The target is a DUF3261 domain-containing protein from Turicimonas: MNKKYLLSWAFLLLPFLFSAGCSTTNNSLELQHRLTKDISSALPSAACSADFLKHSLLKFKWGQEKGTLMVVEKCSNGILTLDGLMPTGLELFQIIYNGQKVQYQEKVPMEHSLPIMEILFDSIAVRIPPKVLERSLPNHWTVKEDKYKMVIFDSEQNPIETFNWPEGKKGDIVRISNHSFSYEIEIQDLPIN

The starting design is a 63-residue minibinder: GLRLLGAFITYNEDLDTHTFIVVYEDDDGNRLVFTMKVKSDEMSEDDKRLLRTIEEELERYLQ

Folding the sequences together gives this model.
């Protein structure tokens, strides 16, 4: 095996910008997720409401870095589990959220931390009513939904994050675009089994 | 010997560089994780074979 070492960074994929917490709620800091580099809020207290199991292929782009991984999302009795897998099937990470505590296991050591709380937020946000999501956001932030998409807006009506389902069925999210952190995720549902 | 357990690859468009994260298992069951960065025009035949293996696994899921 030829090993070629190029200088420098393995992960500019995961810019964990320091959050200044300008709109922090009265919640524990352990449950905070960043909405922008300066603003965080608590994860919704209900991790999920209906049981489900979804297998997806995620093609992500973060800045100039691209990749593909598989994700298994499972809700069972209000406990949300997210498993990230390599295309070859090996587990990369596991996130478990029960509405009060986040548990994270990195199955393969990574040079940079994953944006665990942002990943959790995206998974939760796509599955709750817009008015419920809006109540979990900072004051004057709004959520607007139409037949084909849902958009989170900040207090100045700038779009922060967009969730798209171009076939008109909300359960079939195809793309997540985060305008604050400049990432995009294309999602393709996979057959169960 | 070392047994390949899995591989994950990313690509940086600005640097024209692939990053491979490769996991092996040794005879004692220990996992060994290697991270390699390779410019696309400097990929070895082994690097290209690994990339093709990953792409083939992805295609199987899209069937």
């Amino acid at each position: 095996m030829n090993k070629k070492y190029l200088l420098s960074w393995a992960f500019l994929l995961l810019p964990f910008l320091f959050s200044a917490g300008c709109s922090t709620t009265n919640n524990s800091l352990e449950l905070q997720h960043r909405l922008t580099k300066d603003i965080s809020s608590a994860l919704p207290s209900a991790a999920c409401s209906a049981d489900f199991l979804k297998h997806s292929l995620l093609k992500f782009k973060w800045g100039q870095e691209k990749g593909t991984l598989m994700v298994v999302e499972k809700c069972s009795n209000g406990i949300l589990t997210l498993d990230g897998l390599m295309p070859t099937g090996l587990e990369l990470f596991q996130i478990i959220y029960n509405g009060q505590k986040v548990q994270y296991q990195e199955k393969v050591p990574m040079e940079h931390s994953l944006p665990i709380m942002e990943i959790l937020f995206d998974s939760i946000a796509v599955r709750i009513p817009p008015k419920v999501l809006e109540r979990s956001l900072p004051n004057h932030w709004t959520v607007k939904e139409d037949k084909y998409k849902m958009v989170i807006f900040d207090s100045e009506q700038n779009p922060i994050e967009t969730f798209n389902w171009p076939e008109g069925k909300k359960g079939d999210i195809v793309r997540i675009s985060n305008h604050s952190f400049s990432y995009e995720i294309e999602i393709q549902d996979l057959p169960i089994n | 010997g070392l047994r390949l357990l899995g591989a994950f690859i990313t690509y940086n468009e600005d640097l024209d560089t692939h990053t491979f994260i490769v996991v092996y298992e040794d005879d004692d069951g220990n996992r060994l994780v290697f991270t390699m960065k390779v410019k696309s025009d400097e990929m070895s035949e082994d690097d290209k074979r690994l990339l093709r293996t990953i792409e083939e696994e992805l295609e199987r899921y899209l069937q």

The binder's first strand pairs with the target's backbone at K66, near the target's polar K61, Q64 and E65. The binder's sheet covers a hydrophobic patch including target L90, L92, V108 and M110, while its helix rests on target L57, T68, M70 and P87. All structures and outcomes here come from computation, not experiment. Each mutant is compared with the parent, the best design so far.

Problem. Binder I9, in the first strand, grazes target K66, G67 and T68. Binder E13, in a loop, forms salt bridges with target K61 and K66 and a backbone hydrogen bond with Q64. What does I9Y/E13H do to predicted affinity?

Solution. It reduces it sharply, and the parent stays. The mutant cannot be placed reliably on the target. Lost charge pairing or crowding by tyrosine could be responsible.

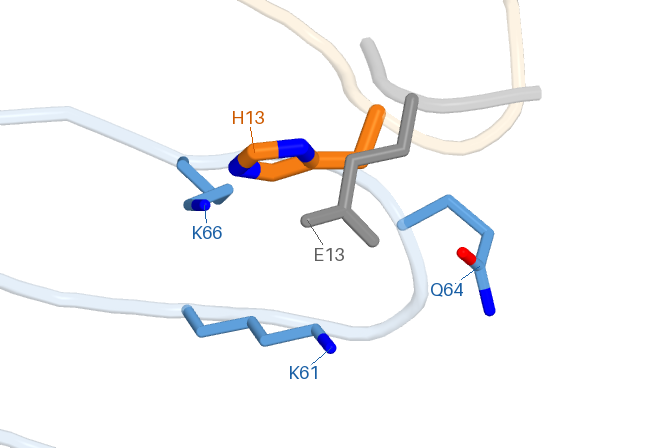
E13H laid onto the parent's pose, with the old side chain gray, the new one orange, and target K61, Q64 and K66 blue. In every panel, a dashed line is a polar contact in that particular model; only those that persist from model to model count as bonds in the text.

Problem. Binder loop residue D14 touches target Q64, and binder helix residue Y61 lies against target M70 and L190. What is D14E/Y61N likely to do to binding?

Solution. Likely very little, so the parent stays. E14 still touches Q64. N61 keeps M70, loses L190 and hydrogen-bonds to the backbone of target P87, perhaps an even trade.

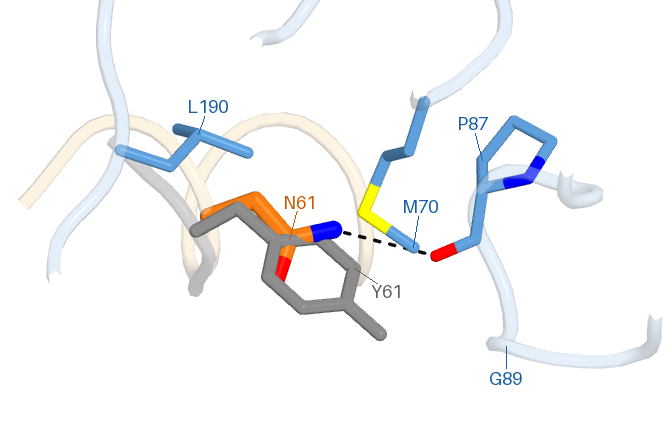
Y61N with target M70, P87, G89 and L190.

Problem. In the binder's first strand, T10 hydrogen-bonds to target E65, and Y11 pairs backbones with target K66. Would T10Q/Y11V be expected to bind less well than the parent?

Solution. Yes, far less well, and it is dropped. No dependable complex emerges. Either substitution might disturb the strand pairing, since side chains influence how closely backbones can approach.

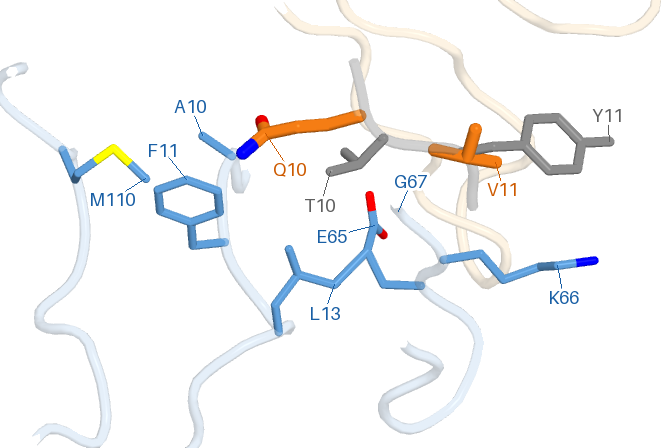
T10Q/Y11V laid onto the parent's pose, near target E65, K66, G67 and M110.

Problem. Binder A7, in the first strand, makes a backbone hydrogen bond to target T88. Binder R31, in the third, brushes target L90. After A7Y/R31L, does predicted binding go down?

Solution. Yes, steeply, and the parent stays. The binding geometry becomes uncertain. Tyrosine may not fit where alanine sits, though R31L could also contribute.

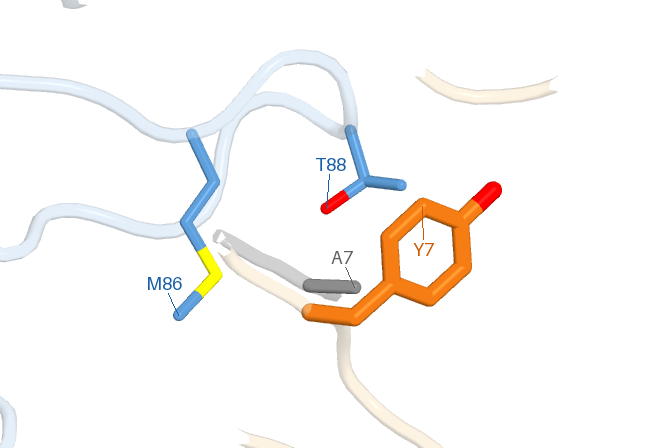
A7Y with target M86 and T88.

Problem. Binder T19, in the second strand, has no lasting target contact, while binder Y61 touches target M70 and L190. What does T19R/Y61L do to modelled affinity?

Solution. It raises it, and this mutant becomes the parent. R19 forms a salt bridge with target E65, and L61 adds target P87 to its neighbors. Binder F8 gains target M110, while binder A7 loses its hydrogen bond. Leucine may suit this nonpolar patch, or the added charge may help, but the pair does not separate these effects.

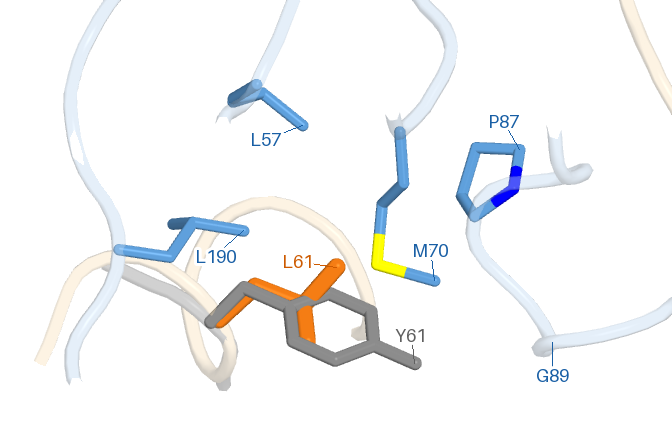
Y61L with target L57, M70, P87 and L190.

Problem. Binder D14 touches target Q64, and binder L58, on the helix, sits against target L57, T68 and P87. What is D14E/L58Y likely to do to binding?

Solution. Likely enhance it, and both substitutions are carried forward. E14 keeps Q64. Y58 retains leucine's contacts, reaches target L69 and hydrogen-bonds to the backbone of T68. Binder L5 also gains a backbone hydrogen bond to target T88. These additions may help together, but neither substitution can be credited alone.

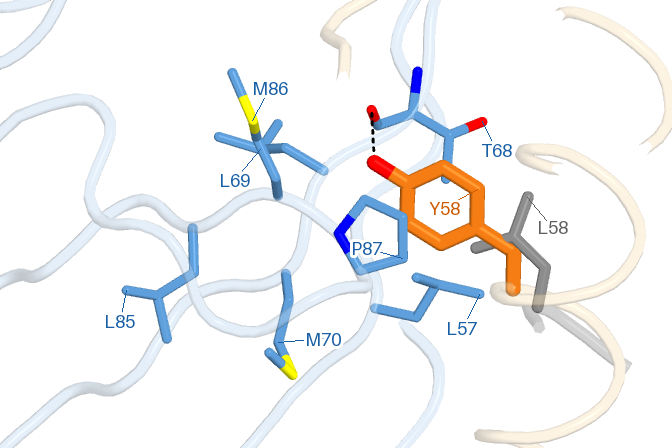
L58Y with target L57, T68, L69 and P87.

Problem. Binder R19 now makes a salt bridge with target E111 and a hydrogen bond to S113, while binder L61 touches target M70 and P87. Would R19P/L61P be predicted to bind less well than the parent?

Solution. Yes, much less well, and it is set aside. No convincing bound arrangement remains. Proline lacks the amide hydrogen that strands and helices use, so either substitution may distort the fold.

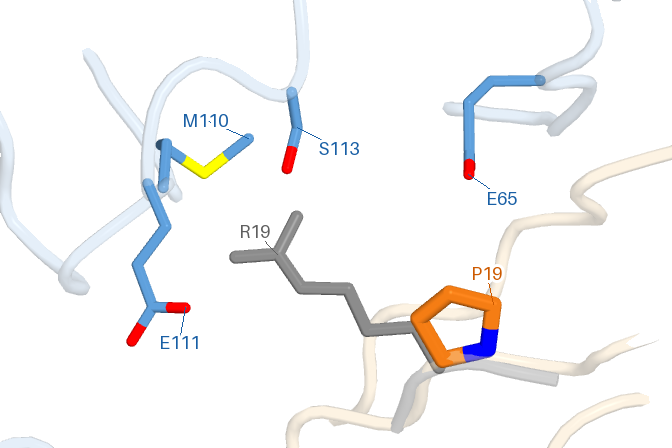
R19P laid onto the parent's pose, with target E65, M110, E111 and S113.

Problem. Binder F8, in the first strand, nestles among target F60, L69, L92 and M110. Binder F34, in the third, has no persistent target contact. After F8L/F34V, does computed binding weaken?

Solution. Yes, it weakens, and the parent stays. L8 keeps only L92 and M110. The lost packing may matter, but F34V could instead be unsettling the binder's own structure.

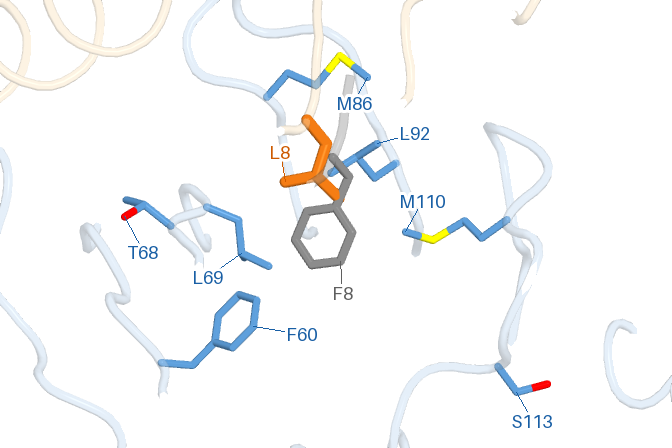
F8L with target F60, L69, M86, L92 and M110.

Problem. Binder L4, early in the first strand, makes no regular contact with the target. What does L4Y do to predicted affinity?

Solution. It raises it, giving a new parent. Y4 only skims target T88, and binder I54 loses its contact with target P87, so the contacts do not explain the gain.

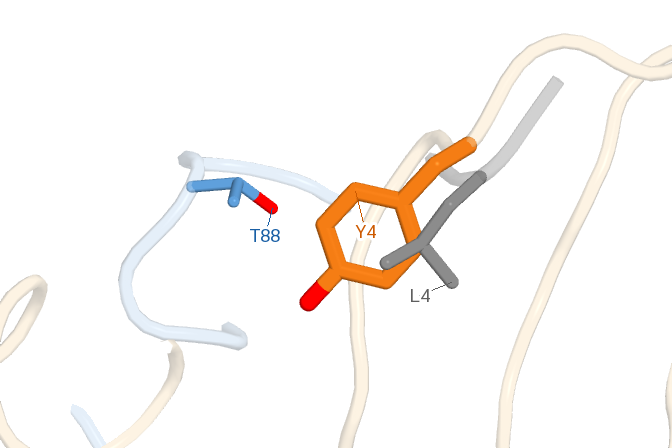
L4Y with target T88.

Problem. In this parent, binder R19 merely grazes target E65, E111 and H112. What is R19T likely to do to binding?

Solution. Likely nothing much, and R19 stays. T19 lightly touches E111. Arginine's salt bridges shift or fade between models, which suggests that they are not an anchor.

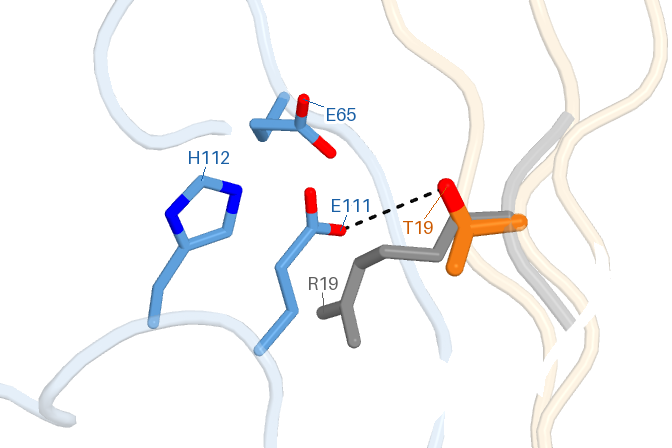
R19T with target E65, E111 and H112.

Problem. Binder F8 now contacts target F60, M86, L92 and M110. Binder K37, in the third strand, forms a salt bridge with target E111. Would F8S/K37M be expected to bind less well than the parent?

Solution. No, about as well, though the parent is kept. S8 touches only M86, and M37 gives up the salt bridge and just brushes target K3. The contacts do not explain why these losses are tolerated. The result does caution against blaming the F8L/F34V decline simply on the missing ring at position 8.

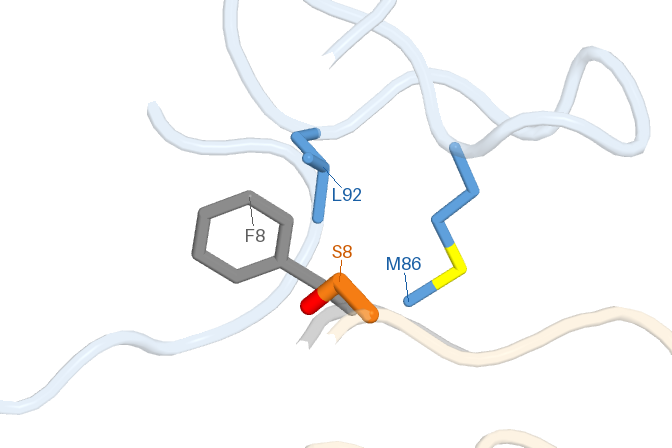
F8S with target M86 and L92, the parent laid onto the mutant's pose.

Problem. Binder R19 has only glancing contacts, whereas binder Y58 lies against target L57, T68, L69 and P87 and hydrogen-bonds to T68's backbone. After R19T/Y58L, does predicted binding go down?

Solution. No, it stays about level, and the parent is unchanged. T19 has no stable partner, and L58 keeps T68 and P87. New contacts from binder F8 to target L69 and binder V33 to target P109 may offset the losses.

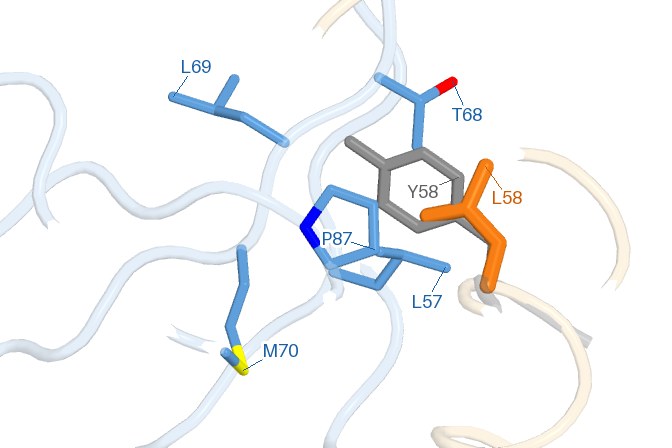
Y58L in the double mutant, with target L57, T68, L69, M70 and P87.

Problem. Take binder Y58 again, with the same packing and hydrogen bond, and leave R19 in place. What is Y58L alone likely to do to binding?

Solution. Likely little, and Y58 stays. Leucine again holds target T68 and P87 without the hydrogen bond. That shared packing may be sufficient in this parent, so the earlier gain from D14E/L58Y cannot safely be assigned to tyrosine's hydroxyl.

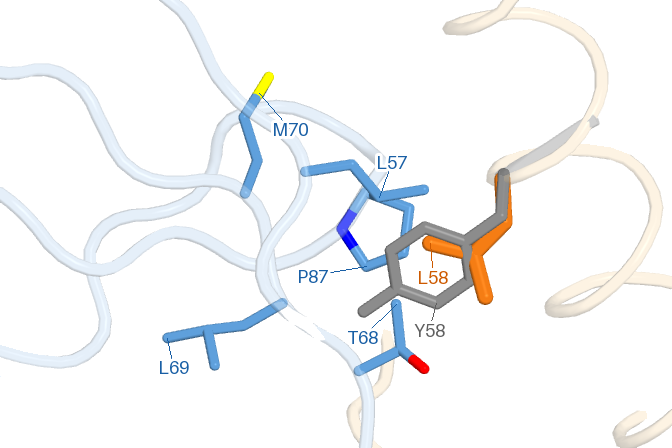
Y58L alone, with target L57, T68, L69, M70 and P87.

Problem. Binder E14 leans on target Q64. What does E14N do to computed affinity?

Solution. It leaves it about the same, and E14 is retained. N14 also touches Q64, suggesting that this loop contact needs no negative charge.

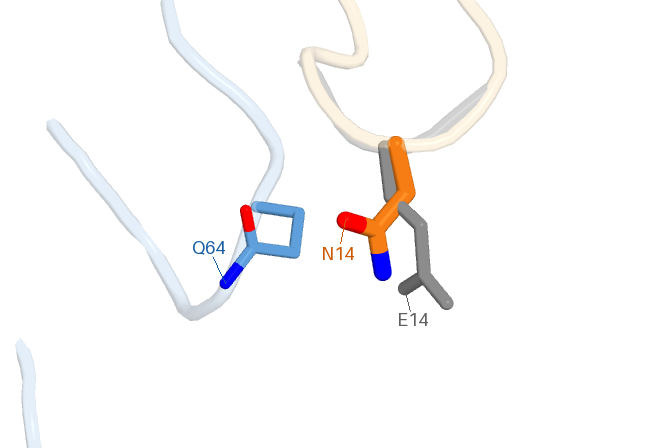
E14N with target Q64.

Problem. Binder E13 has salt bridges to target K61 and K66 and a backbone hydrogen bond with Q64. What is E13V likely to do to binding?

Solution. Likely very little, so the parent stands. V13 loses the salt bridges but keeps the backbone bond and rests against K66. The charge appears dispensable here, which points to tyrosine at 9, or histidine itself at 13, as the likelier trouble in I9Y/E13H.

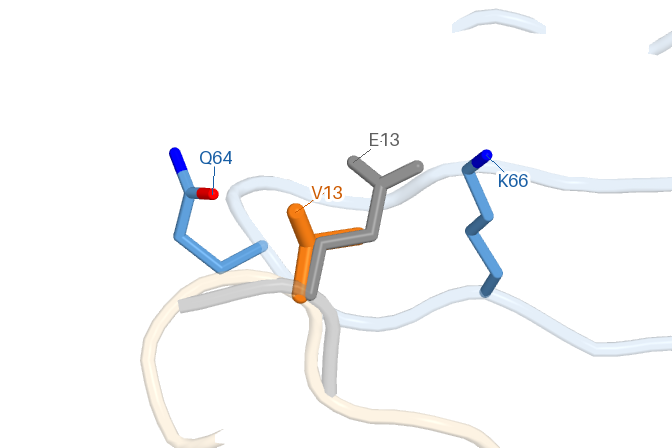
E13V with target Q64 and K66, the parent laid onto the mutant's pose.

The best design overall carries L4Y/D14E/T19R/L58Y/Y61L. It is predicted to bind far better than the start, with a confidently modelled interface.

Its sequence is: GLRYLGAFITYNEELDTHRFIVVYEDDDGNRLVFTMKVKSDEMSEDDKRLLRTIEEEYERLLQ

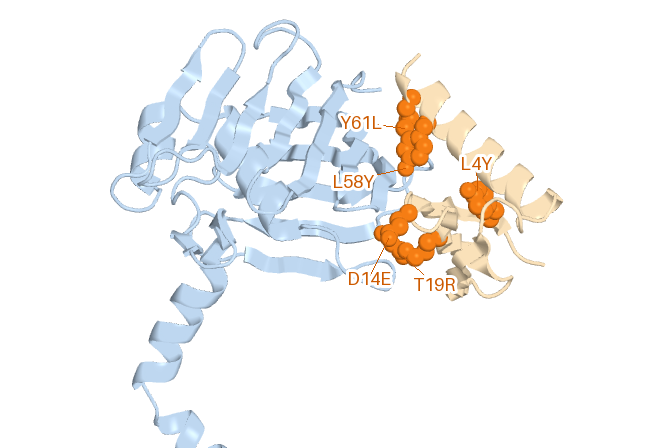
The final complex, with the target pale blue, the binder pale orange, and side chains that differ from the start as orange spheres.

The predictions favor a binder whose first strand and following loop hydrogen-bond to the target: the backbones of binder L5, Y11 and E13 meet target T88, K66 and Q64 respectively, while binder T10 and N12 engage target E65. Binder F8, I21 and V23 cover the hydrophobic patch, although serine at 8 is tolerated alongside K37M. On the binder's helix, the predictions favor tyrosine or leucine at 58, against target T68 and P87, and the best designs have leucine at 61, against target M70 and P87. Tyrosine is preferred to leucine at binder position 4 for unclear reasons, and charge appears optional at 13, 14, 19 and 37.

The changes to avoid are known only in pairs: prolines in the binder's sheet and helix, F8L/F34V, and the pairs A7Y/R31L, I9Y/E13H and T10Q/Y11V, each of which puts a larger side chain into the middle of the first strand.